# Fitting a minibinder to a basic, proline-rich hydrolase surface

The site posed a mixed chemical problem. Its loops set flexible, positively charged arginines and lysines beside rigid, nonpolar prolines, so a binder had to accommodate charge and hydrocarbon at close quarters. The target was a KANL3/Tex30 alpha/beta hydrolase-like domain-containing protein from Marinomonas, and the binder was a helical miniprotein of 86 residues.

Target sequence: MTLPFYVAHGAGAGHLSDFLIQLKQSLQNASSTKVTPVTFDYMTQQEATGKRRPPTQFKRLVVEYEHCLLNETACVVAGKSMGGRVATQLSKLDQVKAIVCYGFPFYPPRKPEKHRLSFLENLEKPCLIIQGTRDPLGNLDWVSQQKLPQNVEIHWVNGADHDFKVLKKYNKDQAEVIEEIAQVTSEWLQKKLILSPS

Starting binder sequence: MKLTLKETREYADVLRQMVREGSSPGLILEVLNDLNDEMVDDLRRETQKPLIDFVDAYRDPAKKGEAYAAVRRFADVLRDYIERHQ

Structure prediction before any mutation:
């Protein structure tokens, strides 16, 4: 039993990126759920015109993602990097049952004092963060020192960076990592949604 | 929610250091996105040109020099803004 699964892209590339194409395929293979890409308006404009555009302001992205969910009665919201941060802001919507972040941007590069833990502190739904241990926006050493809310769980991908690429010594390519994180996502959702009546 | 002048100076320094070190353009984009979201409207407007120049160039390896030049121009706009408001 699976819920509709929405995935927002990161700041620099939409759903044509190799990462998100493979993630969608692996998630659908790991479960029978449909994975729906969320493409923000600035990225739609970039793809239509061929002109690269910076993301719109964060609060606008939240409104855009929320509009994708207006006809849903129960769903999961997810995103890569920026898209995951946007997804955390949807936790108060009744139709949102769980949140999944792929590479949560805990802090800007080199500025952990400007951390974004406040985005996680008042979530009303279970949240899974899948994070590389070498992610420069939130590595294992820094994140493990923080006290996270009980409804936020982290799955660490050993040796992975922000794009889930691993060093050669870990004997995994990115496609294998993406299959691992898709399987972890599916198993976590089954656990949380079976125990939480919709 | 809005950046202070001190924070703006710190980010300008970070951006210049990232260019000197040859940091990946993807990481530089993360810093630029944070700044664009958090800066006051006047500064956001002044930085739009170099931001767009960077976003246009940063994924093309043949344009890496153009991408770094755009980051330097972005940092220059931050410096000029700070000088006007300190």
């Amino acid at each position: 039993m699976t819920l509709p699964f929405y995935v927002a892209h990161g700041a620099g590339a939409g759903h044509l990126s190799d990462f998100l194409i493979q993630l969608k395929q692996s998630l659908q293979n790991a479960s029978s759920t449909k994975v729906t890409p969320v493409t923000f308006d600035y990225m739609t404009q970039q793809e239509a015109t061929g002109k690269r555009r910076p993301p719109t302001q964060f609060k606008r992205l939240v409104v855009e993602y929320e509009h994708c969910l207006l006809n849903e009665t129960a769903c999961v919201v997810a995103g890569k990097s920026m898209g995951g941060r946007v997804a955390t802001q949807l936790s108060k919507l009744d139709q949102v049952k769980a949140i999944v972040c792929y590479g949560f941007p805990f802090y800007p590069p080199r500025k952990p004092e400007k951390h974004r833990l406040s985005f996680l502190e008042n979530l009303e739904k279970p949240c899974l963060i899948i994070q590389g241990t070498r992610d420069p926006l939130g590595n294992l050493d820094w994140v493990s020192q923080q006290k996270l809310p009980q409804n936020v769980e982290i799955h660490w991908v050993n040796g992975a960076d922000h794009d889930f690429k691993v060093l050669k010594k870990y004997n995994k390519d990115q496609a294998e990592v993406i299959e691992e994180i898709a399987q972890v996502t599916s198993e976590w959702l089954q656990k949380k949604l079976i125990l939480s009546p919709s | 929610m809005k950046l202070t002048l001190k924070e703006t100076r710190e980010y300008a320094d970070v951006l210049r250091q990232m260019v000197r070190e040859g940091s990946s353009p993807g990481l530089i984009l993360e810093v630029l996105n944070d700044l664009n979201d958090e800066m006051v409207d006047d500064l956001r407007r002044e930085t739009q040109k170099p931001l767009i120049d960077f976003v246009d160039a940063y994924r093309d390896p043949a344009k890496k020099g153009e991408a770094y030049a755009a980051v330097r121009r972005f940092a220059d706009v931050l410096r000029d803004y700070i000088e006007r408001h300190q």

All structures and effects on binding were computed, and none was measured. Each variant was made from the working design, the best one up to that point, and compared with it. Changes always refer to binder residues.

## 1. M18R

M18R was predicted to be damaging. In helix 1, the binder's M18 had only grazed target R110, and with arginine there the complex could not be modelled reliably. Repulsion between the added positive charge and this basic loop was a plausible cause. The starting sequence remained the working design.

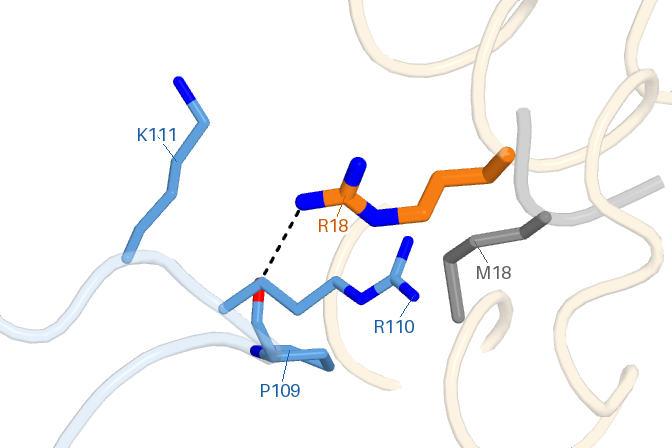
M18R near target P109, R110 and K111, with the old side chain in gray, the new one in orange and target residues in blue. The close-ups each come from a single predicted structure, whose polar contacts are dashed; some don't hold up in repeat predictions, and the text doesn't count them.

## 2. L3K

The predicted effect of L3K was negative, and it was dropped. L3, in a loop near the binder's N terminus, had lain at the fringe of target K114. The variant had no dependable placement on the target, perhaps because it brought one lysine close to another.

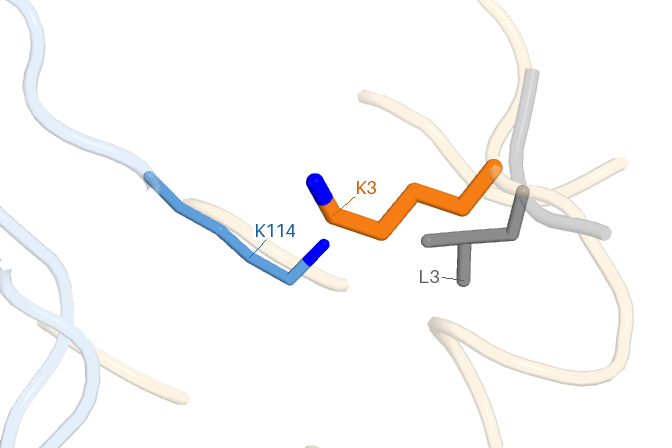
L3K shown with target K114.

## 3. E10M/Y11E

Together, E10M/Y11E had a negative predicted effect and were not kept. In helix 1, E10 had formed a salt bridge with target K111 while lying near the like-charged target E113. Binder Y11 had rested against target K111 and K114. Losing either the salt bridge or the aromatic surface could have mattered, but the new complex was too uncertain to interpret.

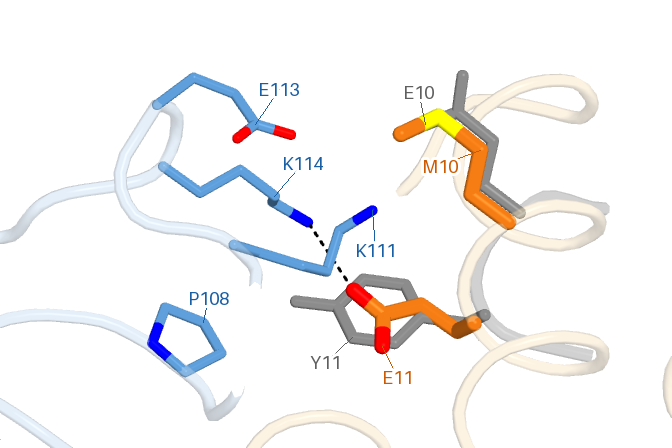
E10M/Y11E with target P108, K111, E113 and K114.

## 4. M18Y

M18Y was predicted to be tolerated, leaving binding essentially unchanged. Where methionine had brushed target R110, tyrosine lay against target P109 and hydrogen-bonded to its backbone. Binder Y11 also gained packing with target P108, and binder D34 a salt bridge with target R85. These added contacts brought no clear predicted benefit, so the working design kept M18.

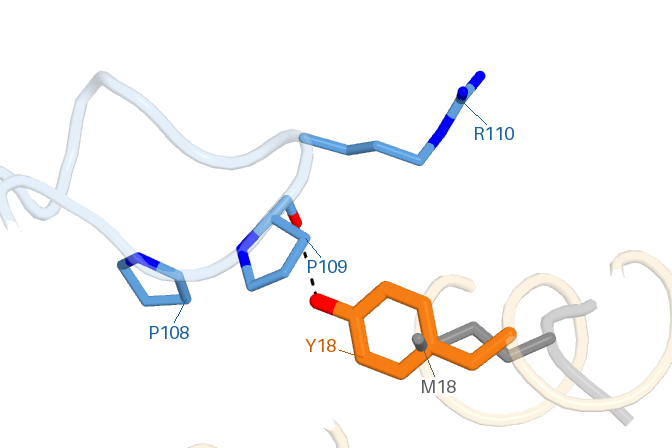
M18Y beside target P108, P109 and R110.

## 5. V55R

For V55R, the predicted effect was negative. The valine in helix 3 had packed against target R52, whereas the arginine variant found no convincing binding arrangement. A positive side chain probably suited the neighborhood of target R52 and R53 poorly. The change was discarded.

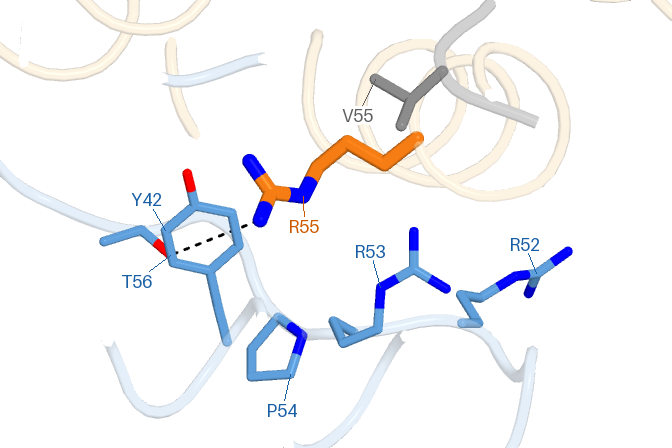
V55R with target Y42, R52, R53, P54 and T56.

## 6. M18D/R44Y

The pair M18D/R44Y was predicted to be damaging and was set aside. M18 had made marginal contact with target R110, as had R44, in helix 3, with target Q57. The new contacts could not be assigned with confidence. An acid near an arginine might have looked attractive, but its effect could not be separated from that of the tyrosine.

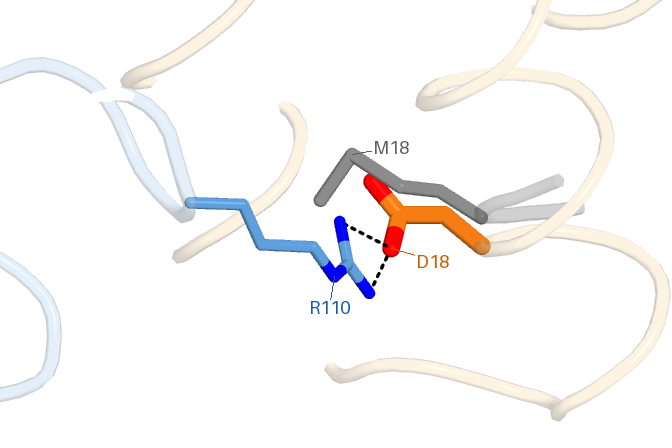
The M18D change beside target R110.

## 7. E10Q/N36D

A negative effect was predicted for E10Q/N36D, leaving the working design as it was. Glutamine removed the charge behind E10's salt bridge with target K111, while aspartate added a charge in helix 2 where N36 had skimmed target P55. Either could have been costly, and the model offered no trustworthy geometry to distinguish them.

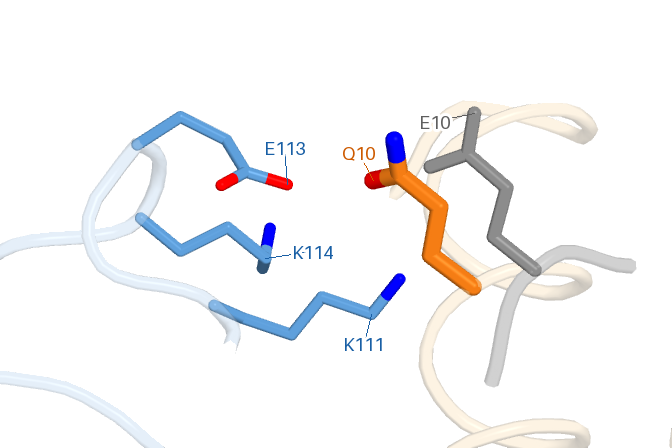
The E10Q change with target K111, E113 and K114.

## 8. V31L/N33S

V31L/N33S was predicted to be strongly advantageous and became the working design. Both helix 2 positions kept their partners: leucine replaced valine against target P109, and serine replaced asparagine against target P55. Elsewhere, binder E7, V14 and L27 gained packing with target K114, R110 and P109, respectively, while binder Y11 lost its packing with target K114.

A longer nonpolar side chain at one proline and a smaller side chain at the other may have let the helices settle more closely against the loops. Neither change was tried alone, so the credit belonged to the pair.

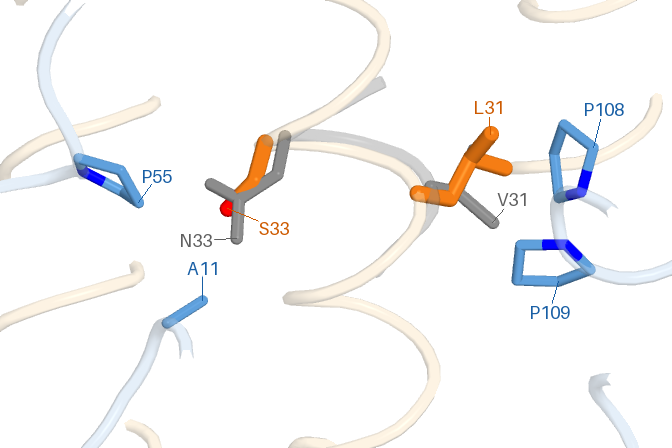
V31L/N33S with target A11, P55, P108 and P109.

## 9. D37G/Y58F

The predicted effect of D37G/Y58F was strongly negative, and both changes were rejected. In helix 2, D37 had packed against target F58 and hydrogen-bonded to its backbone, whereas glycine only grazed target Q57. In helix 3, the binder's Y58 had hydrogen-bonded to the backbone of target G12. Phenylalanine, lacking the hydroxyl, packed against that glycine instead, as binder L29 now did too. The lost hydrogen bonds were a likely cause, though glycine may also have loosened helix 2.

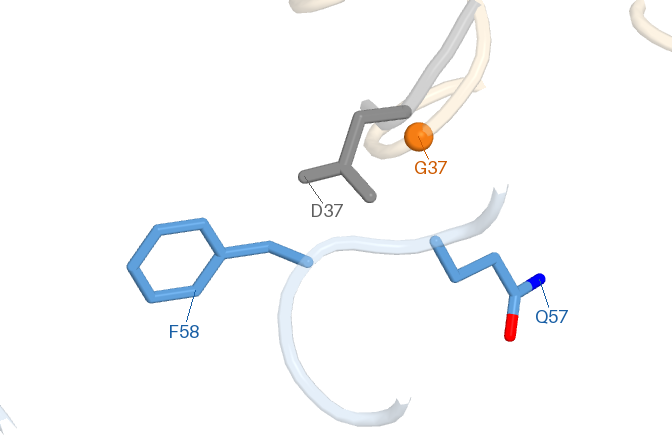
The D37G change near target Q57 and F58.

## 10. V55M

V55M had a positive predicted effect and joined V31L/N33S in the working design. Valine had by now been packing against target R52, R53 and P54, and methionine met the same residues, so the partners alone did not explain the gain. Its longer, flexible, nonpolar side chain may have fitted better over the proline ring and the hydrocarbon portions of the arginines.

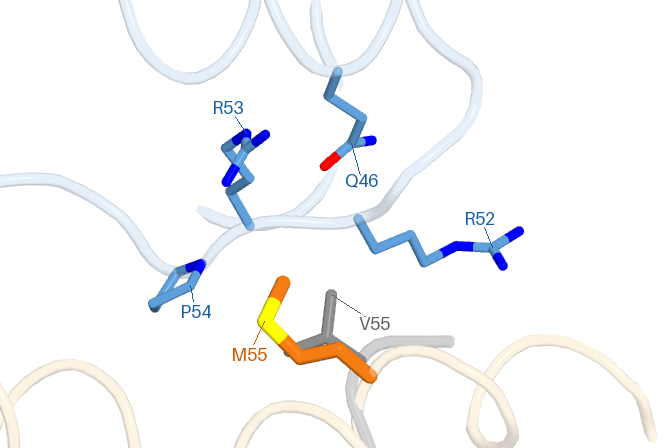
V55M with target Q46, R52, R53 and P54.

## 11. Q17M/D37K

Q17M/D37K was predicted to be severely damaging and was not carried forward. Q17, in helix 1, had scarcely reached target R110, while D37 had held the backbone and surface of target F58. No reliable complex emerged. Lysine cannot accept a backbone hydrogen bond as aspartate can, which made the charge reversal the likelier cause, although it was not isolated.

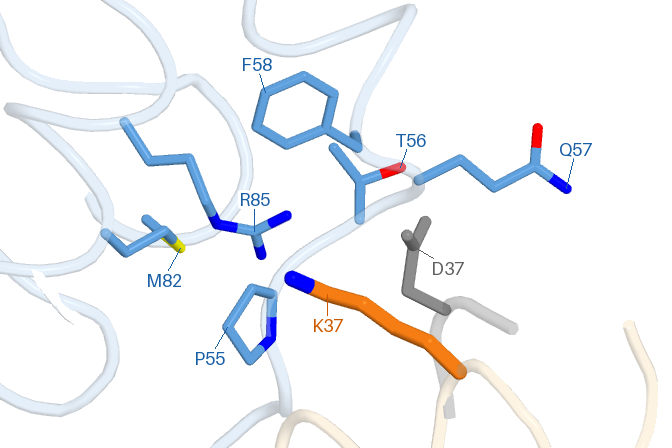
The D37K change with target P55, T56, Q57, F58, M82 and R85.

## 12. L51A

A large negative effect was predicted for L51A, so leucine stayed. From helix 3 it had covered target P54, which alanine hardly reached. Binder R44 also lost a hydrogen bond to target Q57. New hydrogen bonds from binder E30 to target S81 and from binder N36 to the backbone of target P55 did not compensate, nor did renewed packing of binder Y11 against target K114. Nonpolar bulk over this proline appeared to matter more.

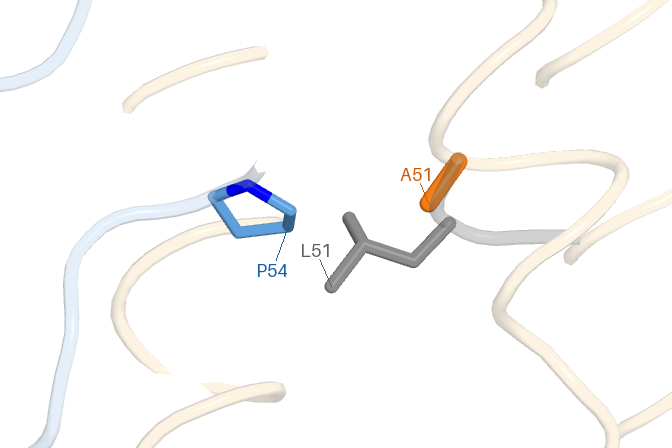
L51A beside target P54.

## 13. R44L

R44L was predicted to be damaging and was discarded. The arginine had hydrogen-bonded to target Q57, while leucine made only glancing contact with it. This suggested that the position benefited from a long hydrogen-bond donor, even a positively charged one at a generally basic site.

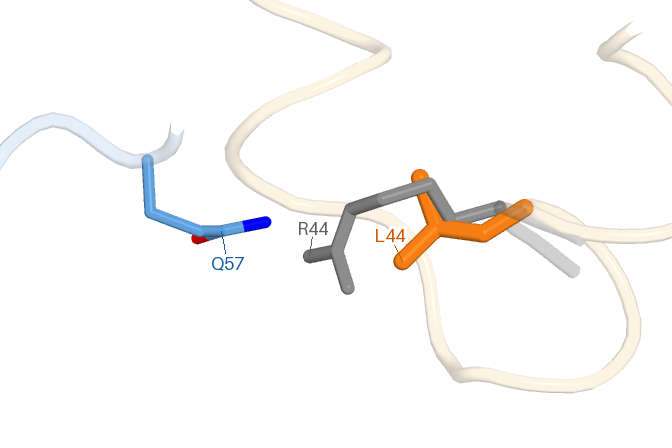
R44L beside target Q57.

## 14. L27R/D37F

With L27R/D37F, the predicted effect was strongly negative, and neither change was kept. In helix 2, L27 had nestled against target P109 and P136, and D37 had engaged target F58. The variant's placement was uncertain. A charge among the prolines, or a bulky ring unable to make aspartate's hydrogen bond, could each have been responsible.

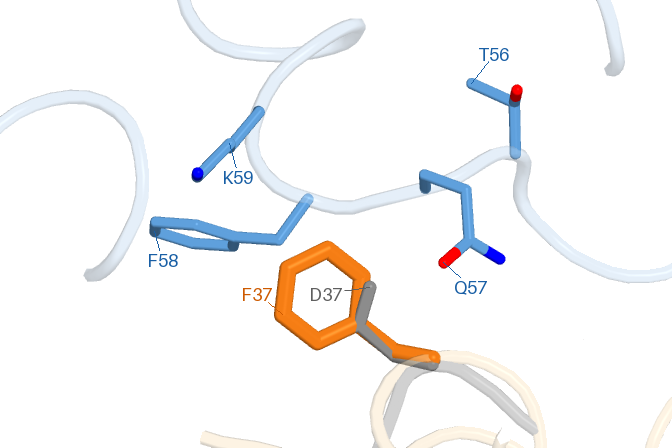
The D37F change, with the variant overlaid on the earlier design's pose, near target T56, Q57, F58 and K59.

## 15. M18K/S23W

The combination M18K/S23W was predicted to be highly damaging and was dropped. In the working design, M18 lay against target P109 and the loop residue S23 hydrogen-bonded to target R110. The variant could not be positioned with any certainty. Lysine may have been repelled, as suspected for M18R, and tryptophan may have crowded the space where serine had bonded.

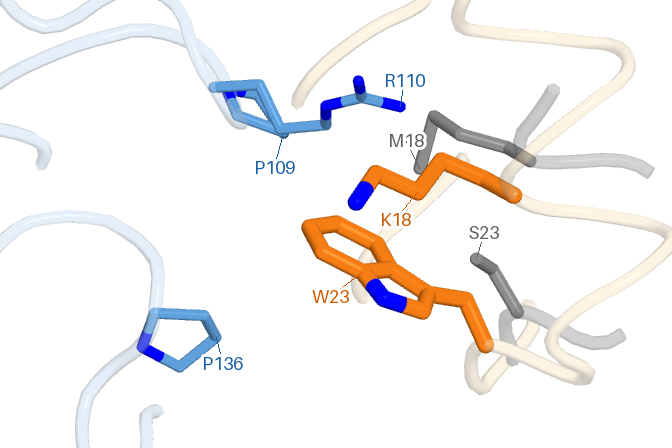
M18K/S23W with target P109, R110 and P136.

## 16. M55Q

M55Q had a strongly negative predicted effect, and methionine was retained. Of methionine's packing with target R52, R53 and P54, glutamine preserved only that with R52. It added hydrogen bonds from its own backbone to target R52, and to the backbone of target R53. Since the two side chains are similar in length, the result suggested that nonpolar coverage was worth more here than polar bonds.

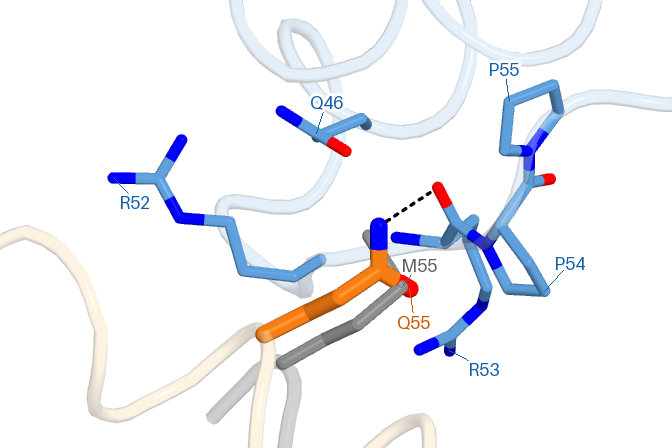
M55Q with target Q46, R52, R53, P54 and P55.

## 17. E7N

The predicted effect of E7N was negative, so the working design kept glutamate. In helix 1, E7 had both packed against target K114 and formed a salt bridge with it. The shorter, neutral asparagine hardly met that lysine, and binder M18 lost its packing with target P109. Both charge and reach probably contributed.

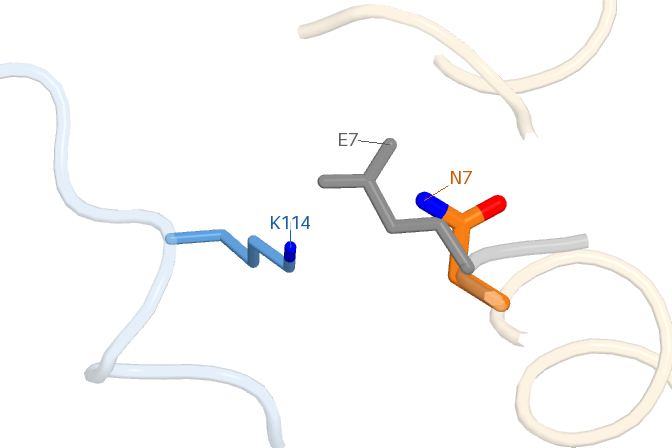
E7N beside target K114.

## 18. M55V/A67I

M55V/A67I was predicted to be severely damaging and was rejected. Valine kept methionine's packing with target R52 and P54 but not R53. Position 67, in helix 4, made no consistent target contact with either side chain. Binder R44 lost its hydrogen bond to target Q57, and binder Y58 its bond to the backbone of target G12. Meanwhile, binder L29 gained packing with target A11 and G12, and binder E30 a hydrogen bond to target S81. Undoing V55M probably explained part of the loss, but an indirect effect of A67I could not be excluded.

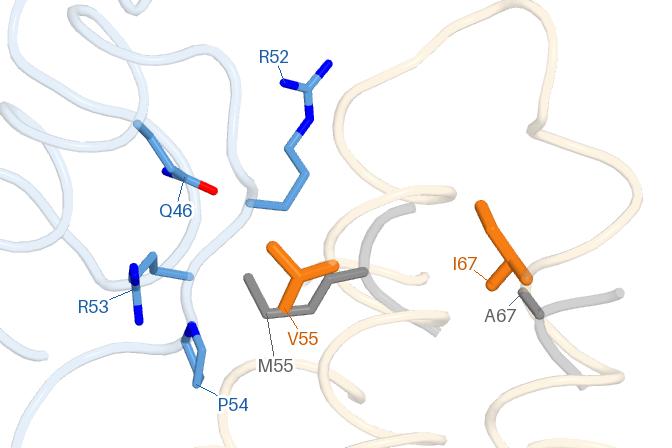
M55V/A67I with target Q46, R52, R53 and P54.

## The resulting design and what the target favored

The best design overall was V31L/N33S/V55M. Its interface was modelled with confidence, and its predicted binding was far better than that of the starting sequence.

Final binder sequence: MKLTLKETREYADVLRQMVREGSSPGLILELLSDLNDEMVDDLRRETQKPLIDFMDAYRDPAKKGEAYAAVRRFADVLRDYIERHQ

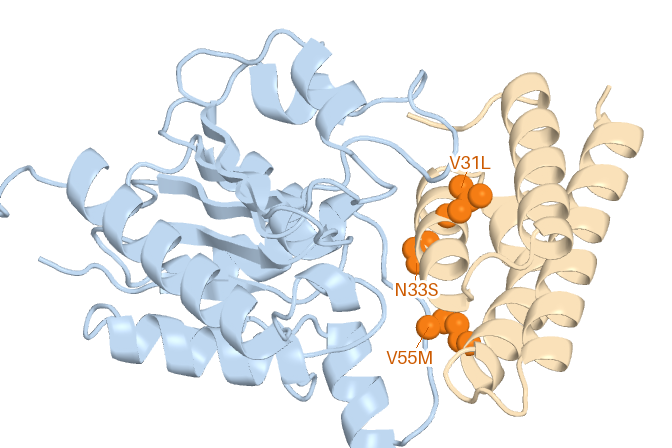
The final complex, with the target in pale blue, the binder in pale orange and the side chains changed by V31L/N33S/V55M as orange spheres.

The predictions favored nonpolar side chains over the target's prolines. The clearest cases were binder L51 against target P54 and binder M55 across target R52, R53 and P54. Binder L31 and the small S33 were favored as a pair at target P109 and P55, with binder L27 packing nearby. Position 18 accepted methionine or tyrosine.

Around this packing, the predictions favored specific polar partners: a long acid at binder position 7 for target K114, and a long hydrogen-bond donor at 44 for target Q57. They also supported keeping binder D37 and Y58 for the backbones of target F58 and G12, though these were only changed in combinations. Salt bridges from binder E21 to target R110 and from binder D34 to target R85 and R116 were present but never tested.

The predictions disfavored shrinking binder position 51, placing glutamine or arginine at 55, removing the polar partnerships at 7 and 44, and adding positive charge at 3 or 18. Extra hydrogen bonds were not predicted to make up for lost nonpolar packing around target P54.